Antibody Fv variants against a Rhizobium MurR/RpiR family transcriptional regulator

Target, possibly a single domain of the protein: MTEAHAELTGRMLDADFWMRVRCRHDGCFAPLAKLAAEHPDVFAFESGLQIAKRCQTSQTTVVRFAHHLGFEGFSQMKRAFRLALRSRIRAIN

Starting Fv: VH: EVQLLESGGGLVQPGGSLRLSCAASGFTLRYSLMSWVRQAPGKGLEWVSAILDLYTNAYYADSVKGRFTISRDNSKNTLYLQMNSLRAEDTAVYYCARDYGGDFTSIALWGRGTLVTVSS VL: QSVLTQPPSVSAAPGQKVTISCSGSSSIIEDNEVSWYQQLPGTAPKLLIYDDSDRPSGIPDRFSGSKSGTSATLGITGLQTGDEADYYCGTFDDSGNILVFGGGTKLTVL

A model of the two together, with the target as the first chain:
């Protein structure tokens, strides 16, 4: 768990990683992976309901996406995006 | 040296429009999470809007959504807040602010503020 | 009405210590970093504490931040008359308003 989370955390802003996630999933997770590739800021800052609306899916599917990726739930996944984005912005500035 | 300078505040009637400007110096807006924060007279701080250019996305408080638009002009290193359909409750000092942490919780640079008064 | 609750006022004598609390839900305070701001009369806010407990350059160590559960605390020791100001906590709000501030605490140095 910890090593898998560490690897995933380092890839939260990696568009190619998310596009591979998208390609491995047909159906409800593909739009979420595409959104993560193009707009990780949306995952960092918006609610599960807002993300579900953007992907024309349910909040339950967003939670299942987080579980699929190895997170305990949406909040842990959201924080992983926030921490990755914070690190990137602080490194740029 | 590093600073934010707001302008464009003033007196406007309800239903009117006003455009605030915030000139940034000593850093580039392009890589910063920028916010507008307001403070009504005698009241506390209220976040209004933010923009993060890295992903070309803007965020708004519910109280202003649909009426206010945040934008920037990188060639002038200037942040804007277009305020439409103004109401009395929009009366406040408006601060331009920069978040160094990229997560809204490290607002280390604030402008002096510009007063917007919405009154008949 | 703020989702972060602060006492409206606190007071203490010069040289003493005060604490200012900031309470919210676990999804706001526990899961997100808390910041603290000082606003001297007639001035813009100034960042005192970020990432729960870190001080920006130029902020003396008599200002401290801590967090436990659903409550964050700003501590100020060695009170000076120049510390008389309004103090605000701020954090990320997952529910859609993104950034929220507490209602503010007026510190009086008597």
């Amino acid at each position: 768990m910890t090593e898998a989370h560490a690897e995933l955390t380092g890839r939260m802003l990696d568009a190619d990683f998310w596009m591979r996630v998208r390609c491995r999933h047909d159906g409800c997770f593909a739009p979420l992976a595409k959104l993560a590739a193009e707009h990780p800021d949306v995952f960092a800052f918006e609610s599960g309901l807002q993300i579900a609306k953007r992907c024309q899916t349910s909040q339950t599917t967003v939670v299942r996406f987080a579980h699929h990726l190895g997170f305990e739930g949406f909040s842990q996944m959201k924080r992983a995006f926030r921490l990755a984005l914070r690190s990137r912005i602080r490194a740029i500035n | 040296e590093v600073q934010l300078l707001e302008s464009g505040g003033g007196l406007v009637q309800p239903g009117g429009s006003l455009r605030l400007s915030c000139a940034a110096s000593g850093f580039t807006l392009r890589y910063s999470l920028m916010s507008w924060v307001r403070q009504a007279p005698g009241k506390g701080l209220e976040w209004v809007s933010a923009i993060l250019d890295l992903y070309t996305n803007a965020y708004y408080a519910d109280s202003v959504k649909g009426r206010f638009t945040i934008s920037r002009d990188n060639s002038k290193n200037t942040l804007y807040l277009q305020m439409n359909s103004l109401r009395a409750e929009d009366t406040a000092v408006y601060y331009c602010a920069r978040d160094y942490g990229g997560d809204f919780t490290s607002i280390a640079l604030w402008g002096r503020g510009t007063l917007v008064t919405v009154s008949s | 009405q703020s989702v972060l609750t602060q006492p409206p006022s606190v007071s203490a004598a010069p040289g003493q210590k005060v604490t200012i609390s900031c309470s919210g839900s676990s999804s706001i305070i526990e899961d997100n970093e808390v910041s603290w701001y000082q606003q001297l009369p007639g001035t813009a806010p100034k960042l005192l504490i970020y990432d729960d407990s870190d001080r920006p350059s130029g902020i003396p160590d008599r200002f401290s931040g801590s967090k436990s559960g659903t409550s964050a605390t700003l501590g100020i020791t060695g009170l000076q008359t120049g510390d008389e100001a309004d103090y605000y906590c701020g954090t990320f709000d997952d529910s859609g308003n993104i950034l929220v501030f507490g209602g503010g605490t007026k510190l009086t140095v008597l």

The site is mostly helical, with an acidic edge at Asp41, hydrophobic side chains at Phe45, Leu85 and Ile89, and a basic stretch from Lys78 to Arg90. Binder residues carry HC (heavy chain) or LC (light chain) and are numbered sequentially along each chain; unprefixed residues are the target's. All structures and outcomes here are computed, not measured. Each variant is compared with the template, the best design so far.

1. HC Y59E with HC F104I comes out behind in the prediction. HC Tyr59 hydrogen-bonds to Asp41 and rests against Phe45. Glutamate still reaches Phe45 but loses the bond and puts a negative charge beside Glu46, a likely cost. HC Ile104 keeps contact with Phe45, while HC Asn57 switches its bond from Asp41 to Arg54. Neither swap is isolated.

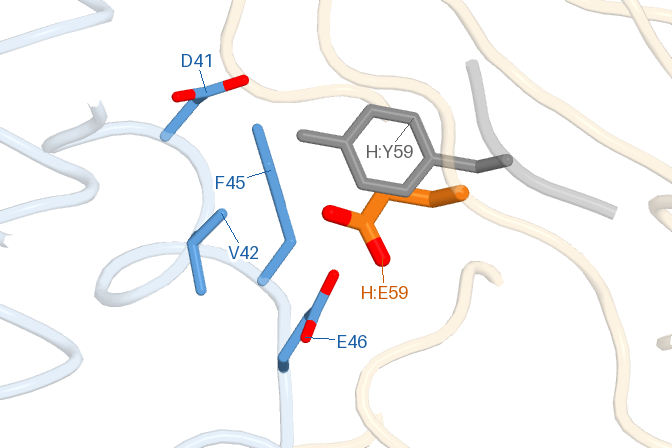
HC Y59E by Asp41, Val42, Phe45 and Glu46, with the old side chain gray, the new one orange and target residues blue. Dashes in these pictures mark polar contacts in a single prediction; the description keeps to bonds found in a majority of the models.

2. HC Y55L ranks lower. This CDR-H2 tyrosine lies against Pro40, Asp41 and Leu85 and hydrogen-bonds to Arg88. Leucine, shorter and without a hydroxyl, meets only Asp41 and Phase-adjacent Phe45. HC Thr56 gains bonds to His39 and Asp41, but HC Asn57 loses Asp41 and LC Asp51 loses Arg90. The ring's reach seems to matter.

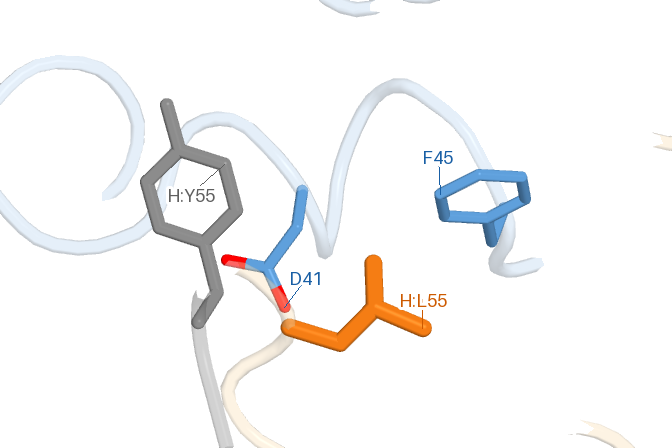
HC Y55L with Asp41 and Phe45, the old binder laid onto the new pose.

3. With HC L54D and HC Y55H, the variant falls far behind and cannot be placed reliably on the target. In the template, HC Leu54 leans on Arg88 and HC Tyr55 reaches Pro40 and Leu85. Making both more polar plausibly removes needed packing, even though aspartate could in principle pair with arginine.

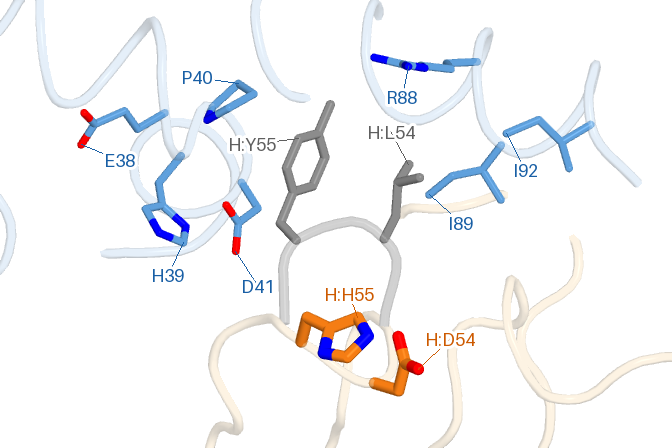
HC L54D and HC Y55H laid onto the earlier design's pose, among Pro40, Asp41, Arg88, Ile89 and Ile92.

4. Pairing HC N57Y with LC D94Y gives a lower rank. HC Tyr57 trades asparagine's bond to Asp41 for contact with His39 and Val42 and a bond to Arg54. LC Tyr94 bonds to Ser75 and lies along Lys78, which the aspartate only grazes. These added contacts do not explain the drop, though losing an acid near lysine may contribute.

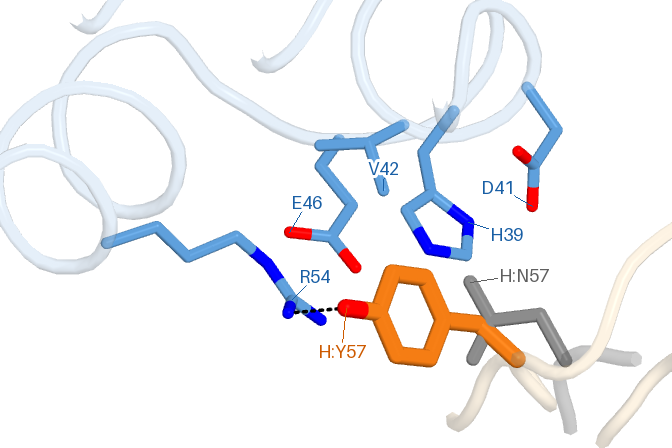
HC N57Y with His39, Asp41, Val42 and Arg54.

5. HC N57Y with HC D103S comes out ahead and becomes the template. HC Tyr57 again covers His39, Val42 and Arg54. HC Ser103 gives up the aspartate's salt bridges to Arg82 and Arg86, but its backbone and that of HC Gly102 now bond to Arg86, and HC Phe104 gains Arg82 and Leu85. LC Asp51 loses Arg90. A small, neutral residue may let CDR-H3 settle against the helix, although the credit cannot be divided between the swaps.

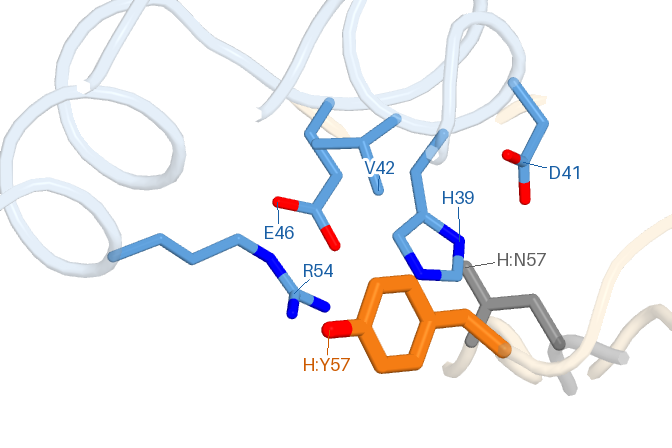
HC N57Y beside His39, Asp41, Val42 and Arg54.

6. HC I107F plus LC D31G ranks about level, so the template stands. Neither residue at HC 107 makes lasting contact with the target. LC 31 bonds to Arg79 through its backbone, which glycine can do equally well.

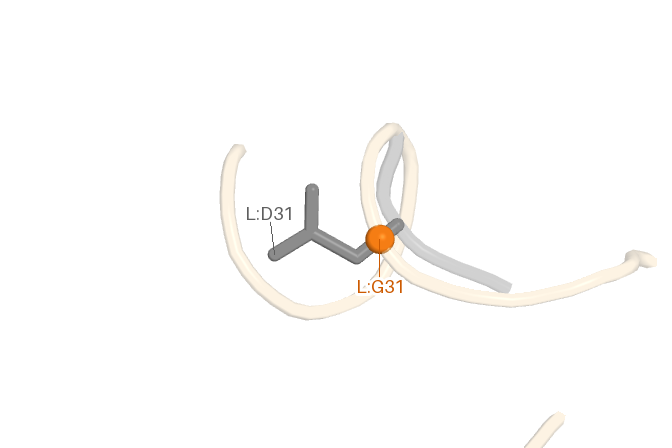
LC D31G, with no target residue near enough to draw.

7. The variant with HC F104Y and LC F92L ranks far lower, and its placement is uncertain. HC Phe104 fits among Phe45, Leu85, Ile89, Arg82 and Arg86, while LC Phe92 meets Phe45, Lys78 and Arg82. A hydroxyl may be hard to bury here, and leucine offers less surface than a ring. Either or both could be responsible.

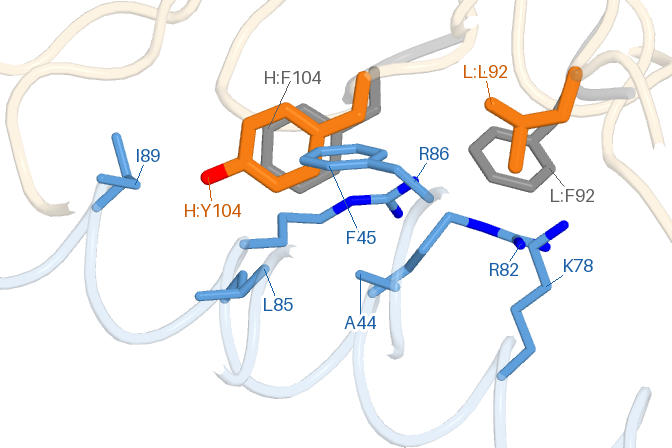
HC F104Y and LC F92L among Phe45, Lys78, Arg82, Leu85, Arg86 and Ile89.

8. LC D31G alone leaves the prediction essentially unchanged and is not kept. The backbone bond to Arg79 survives, suggesting that this CDR-L1 carboxylate adds little despite its basic neighbor.

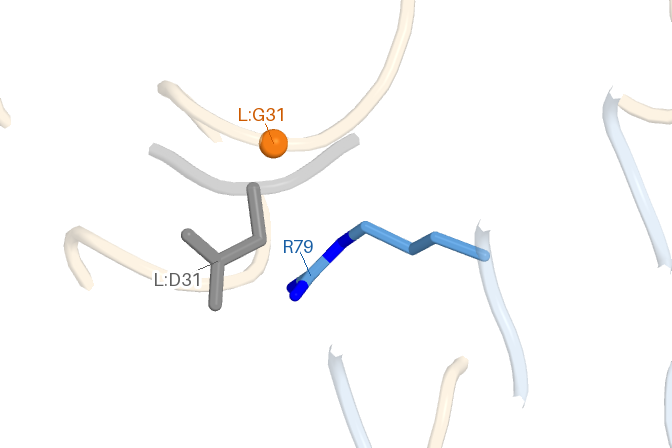
LC D31G next to Arg79.

9. HC G102H with HC F104T comes out behind. The HC His102 backbone bonds to Arg90 as well as Arg86, but HC Thr104 retains only Arg86, leaving Phe45, Arg82, Leu85 and Ile89. HC Ser103 also loses its backbone bond. Gains elsewhere, including a salt bridge from LC Asp51 to Arg86, do not compensate. Lost hydrophobic packing is the likelier cause, though it is not isolated.

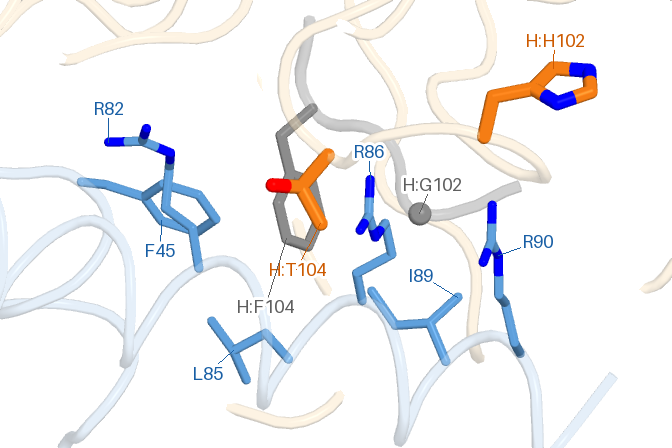
HC G102H and HC F104T with Phe45, Arg82, Leu85, Arg86, Ile89 and Arg90.

10. For LC S95Y the rank holds about steady, and the template stays. Serine and tyrosine both just brush Ser47, so the ring apparently finds nothing to fill at this edge of CDR-L3.

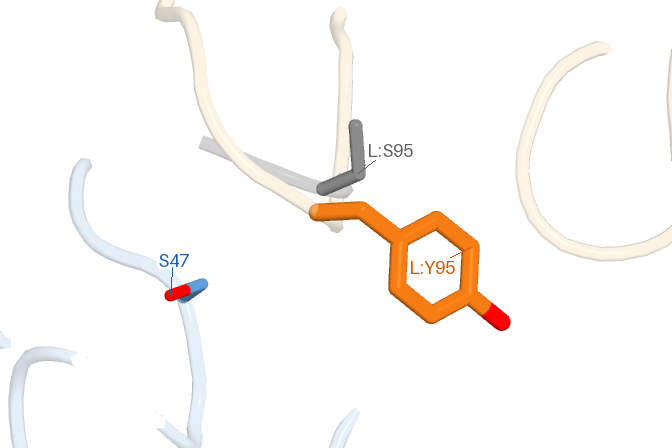
LC S95Y near Ser47.

11. HC S106A ranks higher and is carried forward. Neither side chain has a persistent target contact, but HC Ser103 now hydrogen-bonds to Arg86 and Arg90 in place of its backbone bond, and HC Leu33 meets Phe45. The benefit is presumably indirect, perhaps through the shape of CDR-H3.

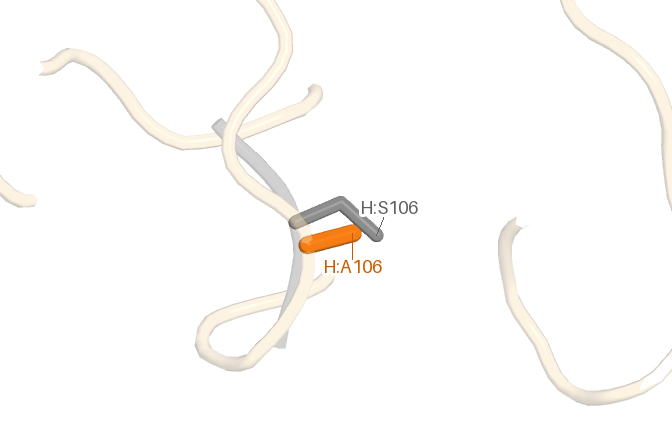
HC S106A, with no target residue within drawing distance.

12. HC Y57N and HC S103N together put the variant behind. HC Asn57 only skims Asp41, Val42 and Arg54, and HC Asn103 rests on Arg86 without serine's bonds. HC Tyr55 also loses its bond to Arg88, and HC Tyr59 its bond to the Val42 backbone. This supports the tyrosine and serine as a pair without separating them.

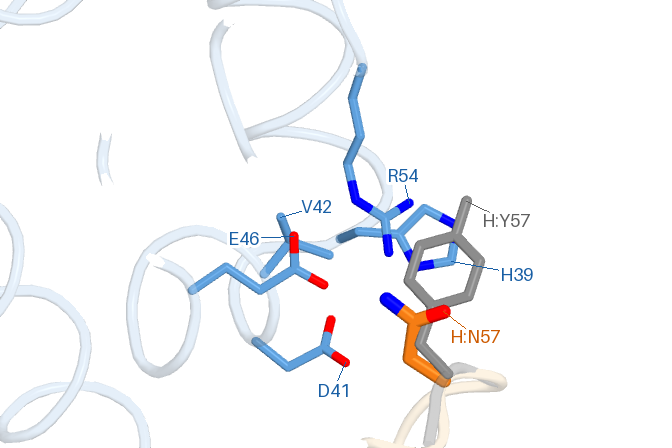
HC Y57N with His39, Asp41, Val42 and Arg54.

13. HC Y59W with LC D94Y ranks far lower. Tryptophan still covers Asp41, Phe45 and Glu46 and bonds to Glu46, but lacks the tyrosine's bonds to Asp41 and the Val42 backbone. HC Leu33 and HC Leu52 both come off Phe45, so aromatic bulk alone appears insufficient. LC Tyr94 loses the aspartate's bond to Ser75 and merely grazes Ser47. It also appears in variant 4 and may share the blame.

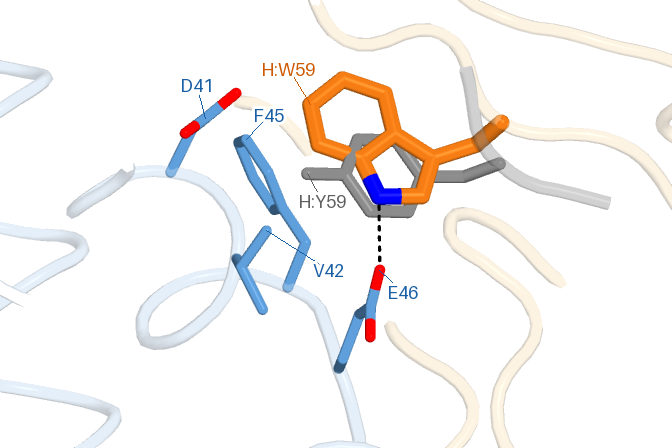
HC Y59W against Asp41, Val42, Phe45 and Glu46.

14. LC S95G comes out about even and is not adopted. Glycine lightly touches Ser47 and Gln50, and HC Ser103 loses its bond to Arg90 at no evident cost. LC 95 seems indifferent to side-chain size.

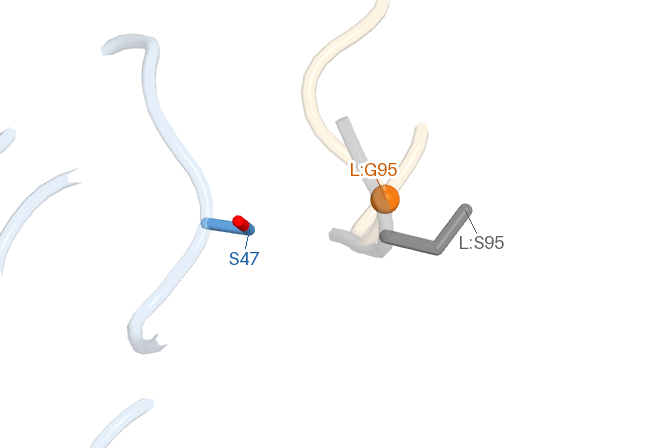
LC S95G near Ser47.

15. Combining HC Y59N with LC G96A leaves the variant far behind. HC Asn59 holds none of the tyrosine's contacts, and LC Ala96 loses glycine's slight touch on Ser47 and Gln50. HC Leu33 and HC Leu52 again leave Phe45, while HC Tyr57 shifts from His39 to Phe45. Losing HC Tyr59 is the more plausible cause, since it appears to organize this patch.

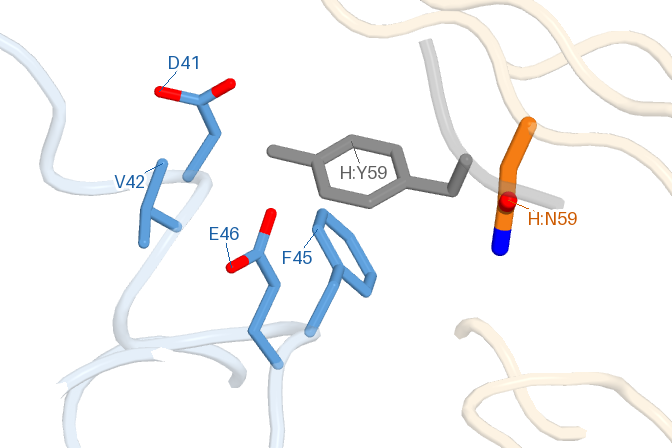
HC Y59N with Asp41, Val42, Phe45 and Glu46.

16. HC L29R with LC I98P comes out ahead and is kept. HC 29 has no stable target contact before or after, and LC Pro98 touches Phe45 less than isoleucine does. Elsewhere, the HC Tyr31 backbone bonds to Asn93, HC Tyr59 closes on Val42 and LC Asp94 meets Lys78. The swapped residues' own contacts do not explain the gain; altered loop shapes might.

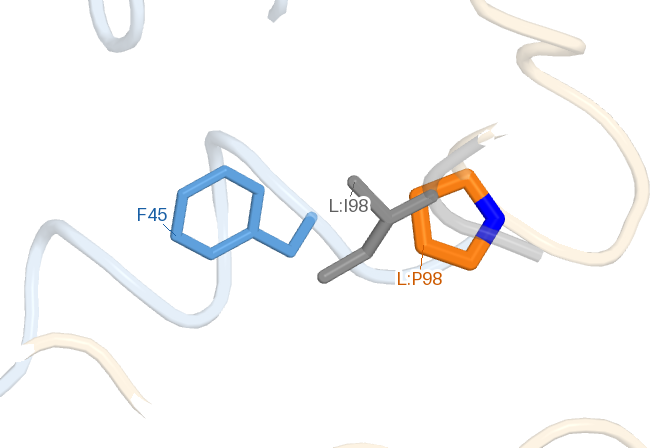
LC I98P beside Phe45.

Variant 16 is the overall best, carrying HC L29R, HC N57Y, HC D103S, HC S106A and LC I98P. It ranks far higher than the start, with moderate confidence in the predicted interface.

Final Fv: VH: EVQLLESGGGLVQPGGSLRLSCAASGFTRRYSLMSWVRQAPGKGLEWVSAILDLYTYAYYADSVKGRFTISRDNSKNTLYLQMNSLRAEDTAVYYCARDYGGSFTAIALWGRGTLVTVSS VL: QSVLTQPPSVSAAPGQKVTISCSGSSSIIEDNEVSWYQQLPGTAPKLLIYDDSDRPSGIPDRFSGSKSGTSATLGITGLQTGDEADYYCGTFDDSGNPLVFGGGTKLTVL

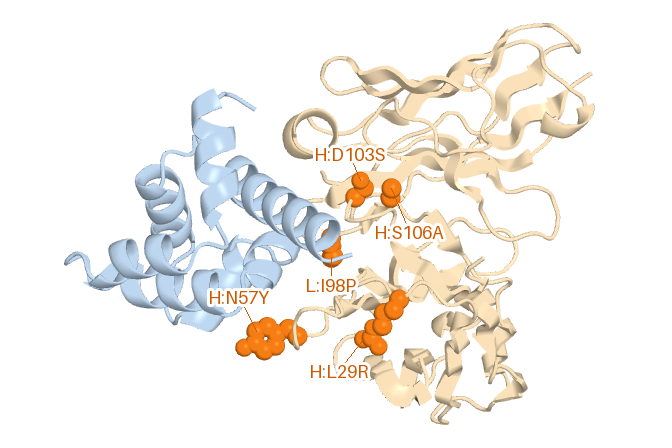
The final complex, target pale blue and binder pale orange, with side chains that differ from the start as orange spheres.

The predictions favor a binder that surrounds Phe45 with hydrophobic side chains: HC Leu33, HC Leu52, LC Phe92 and HC Phe104, the last also reaching Leu85 and Ile89. They favor tyrosine at HC 55 across Pro40 and Leu85, and at HC 59, where the ring covers Phe45 and the hydroxyl can bond to Asp41 and the Val42 backbone. HC Tyr57 over His39, Val42 and Arg54 does well alongside HC Ser103.

Along the basic helix, the favored arrangement is small, neutral residues at HC 101 to 103 hydrogen-bonding to Arg86 and Arg90, with salt bridges supplied by LC Glu33 to Arg79 and Arg82 and by LC Asp51 to Arg86. Alanine is preferred at HC 106, and HC Arg29 with LC Pro98 helps as a pair, while LC 31 and LC 95 tolerate change. The predictions argue against replacing HC Tyr55, HC Tyr59 or the central phenylalanines, placing an acid beside Glu46, or putting tyrosine at LC 94, though most of that evidence comes from paired swaps.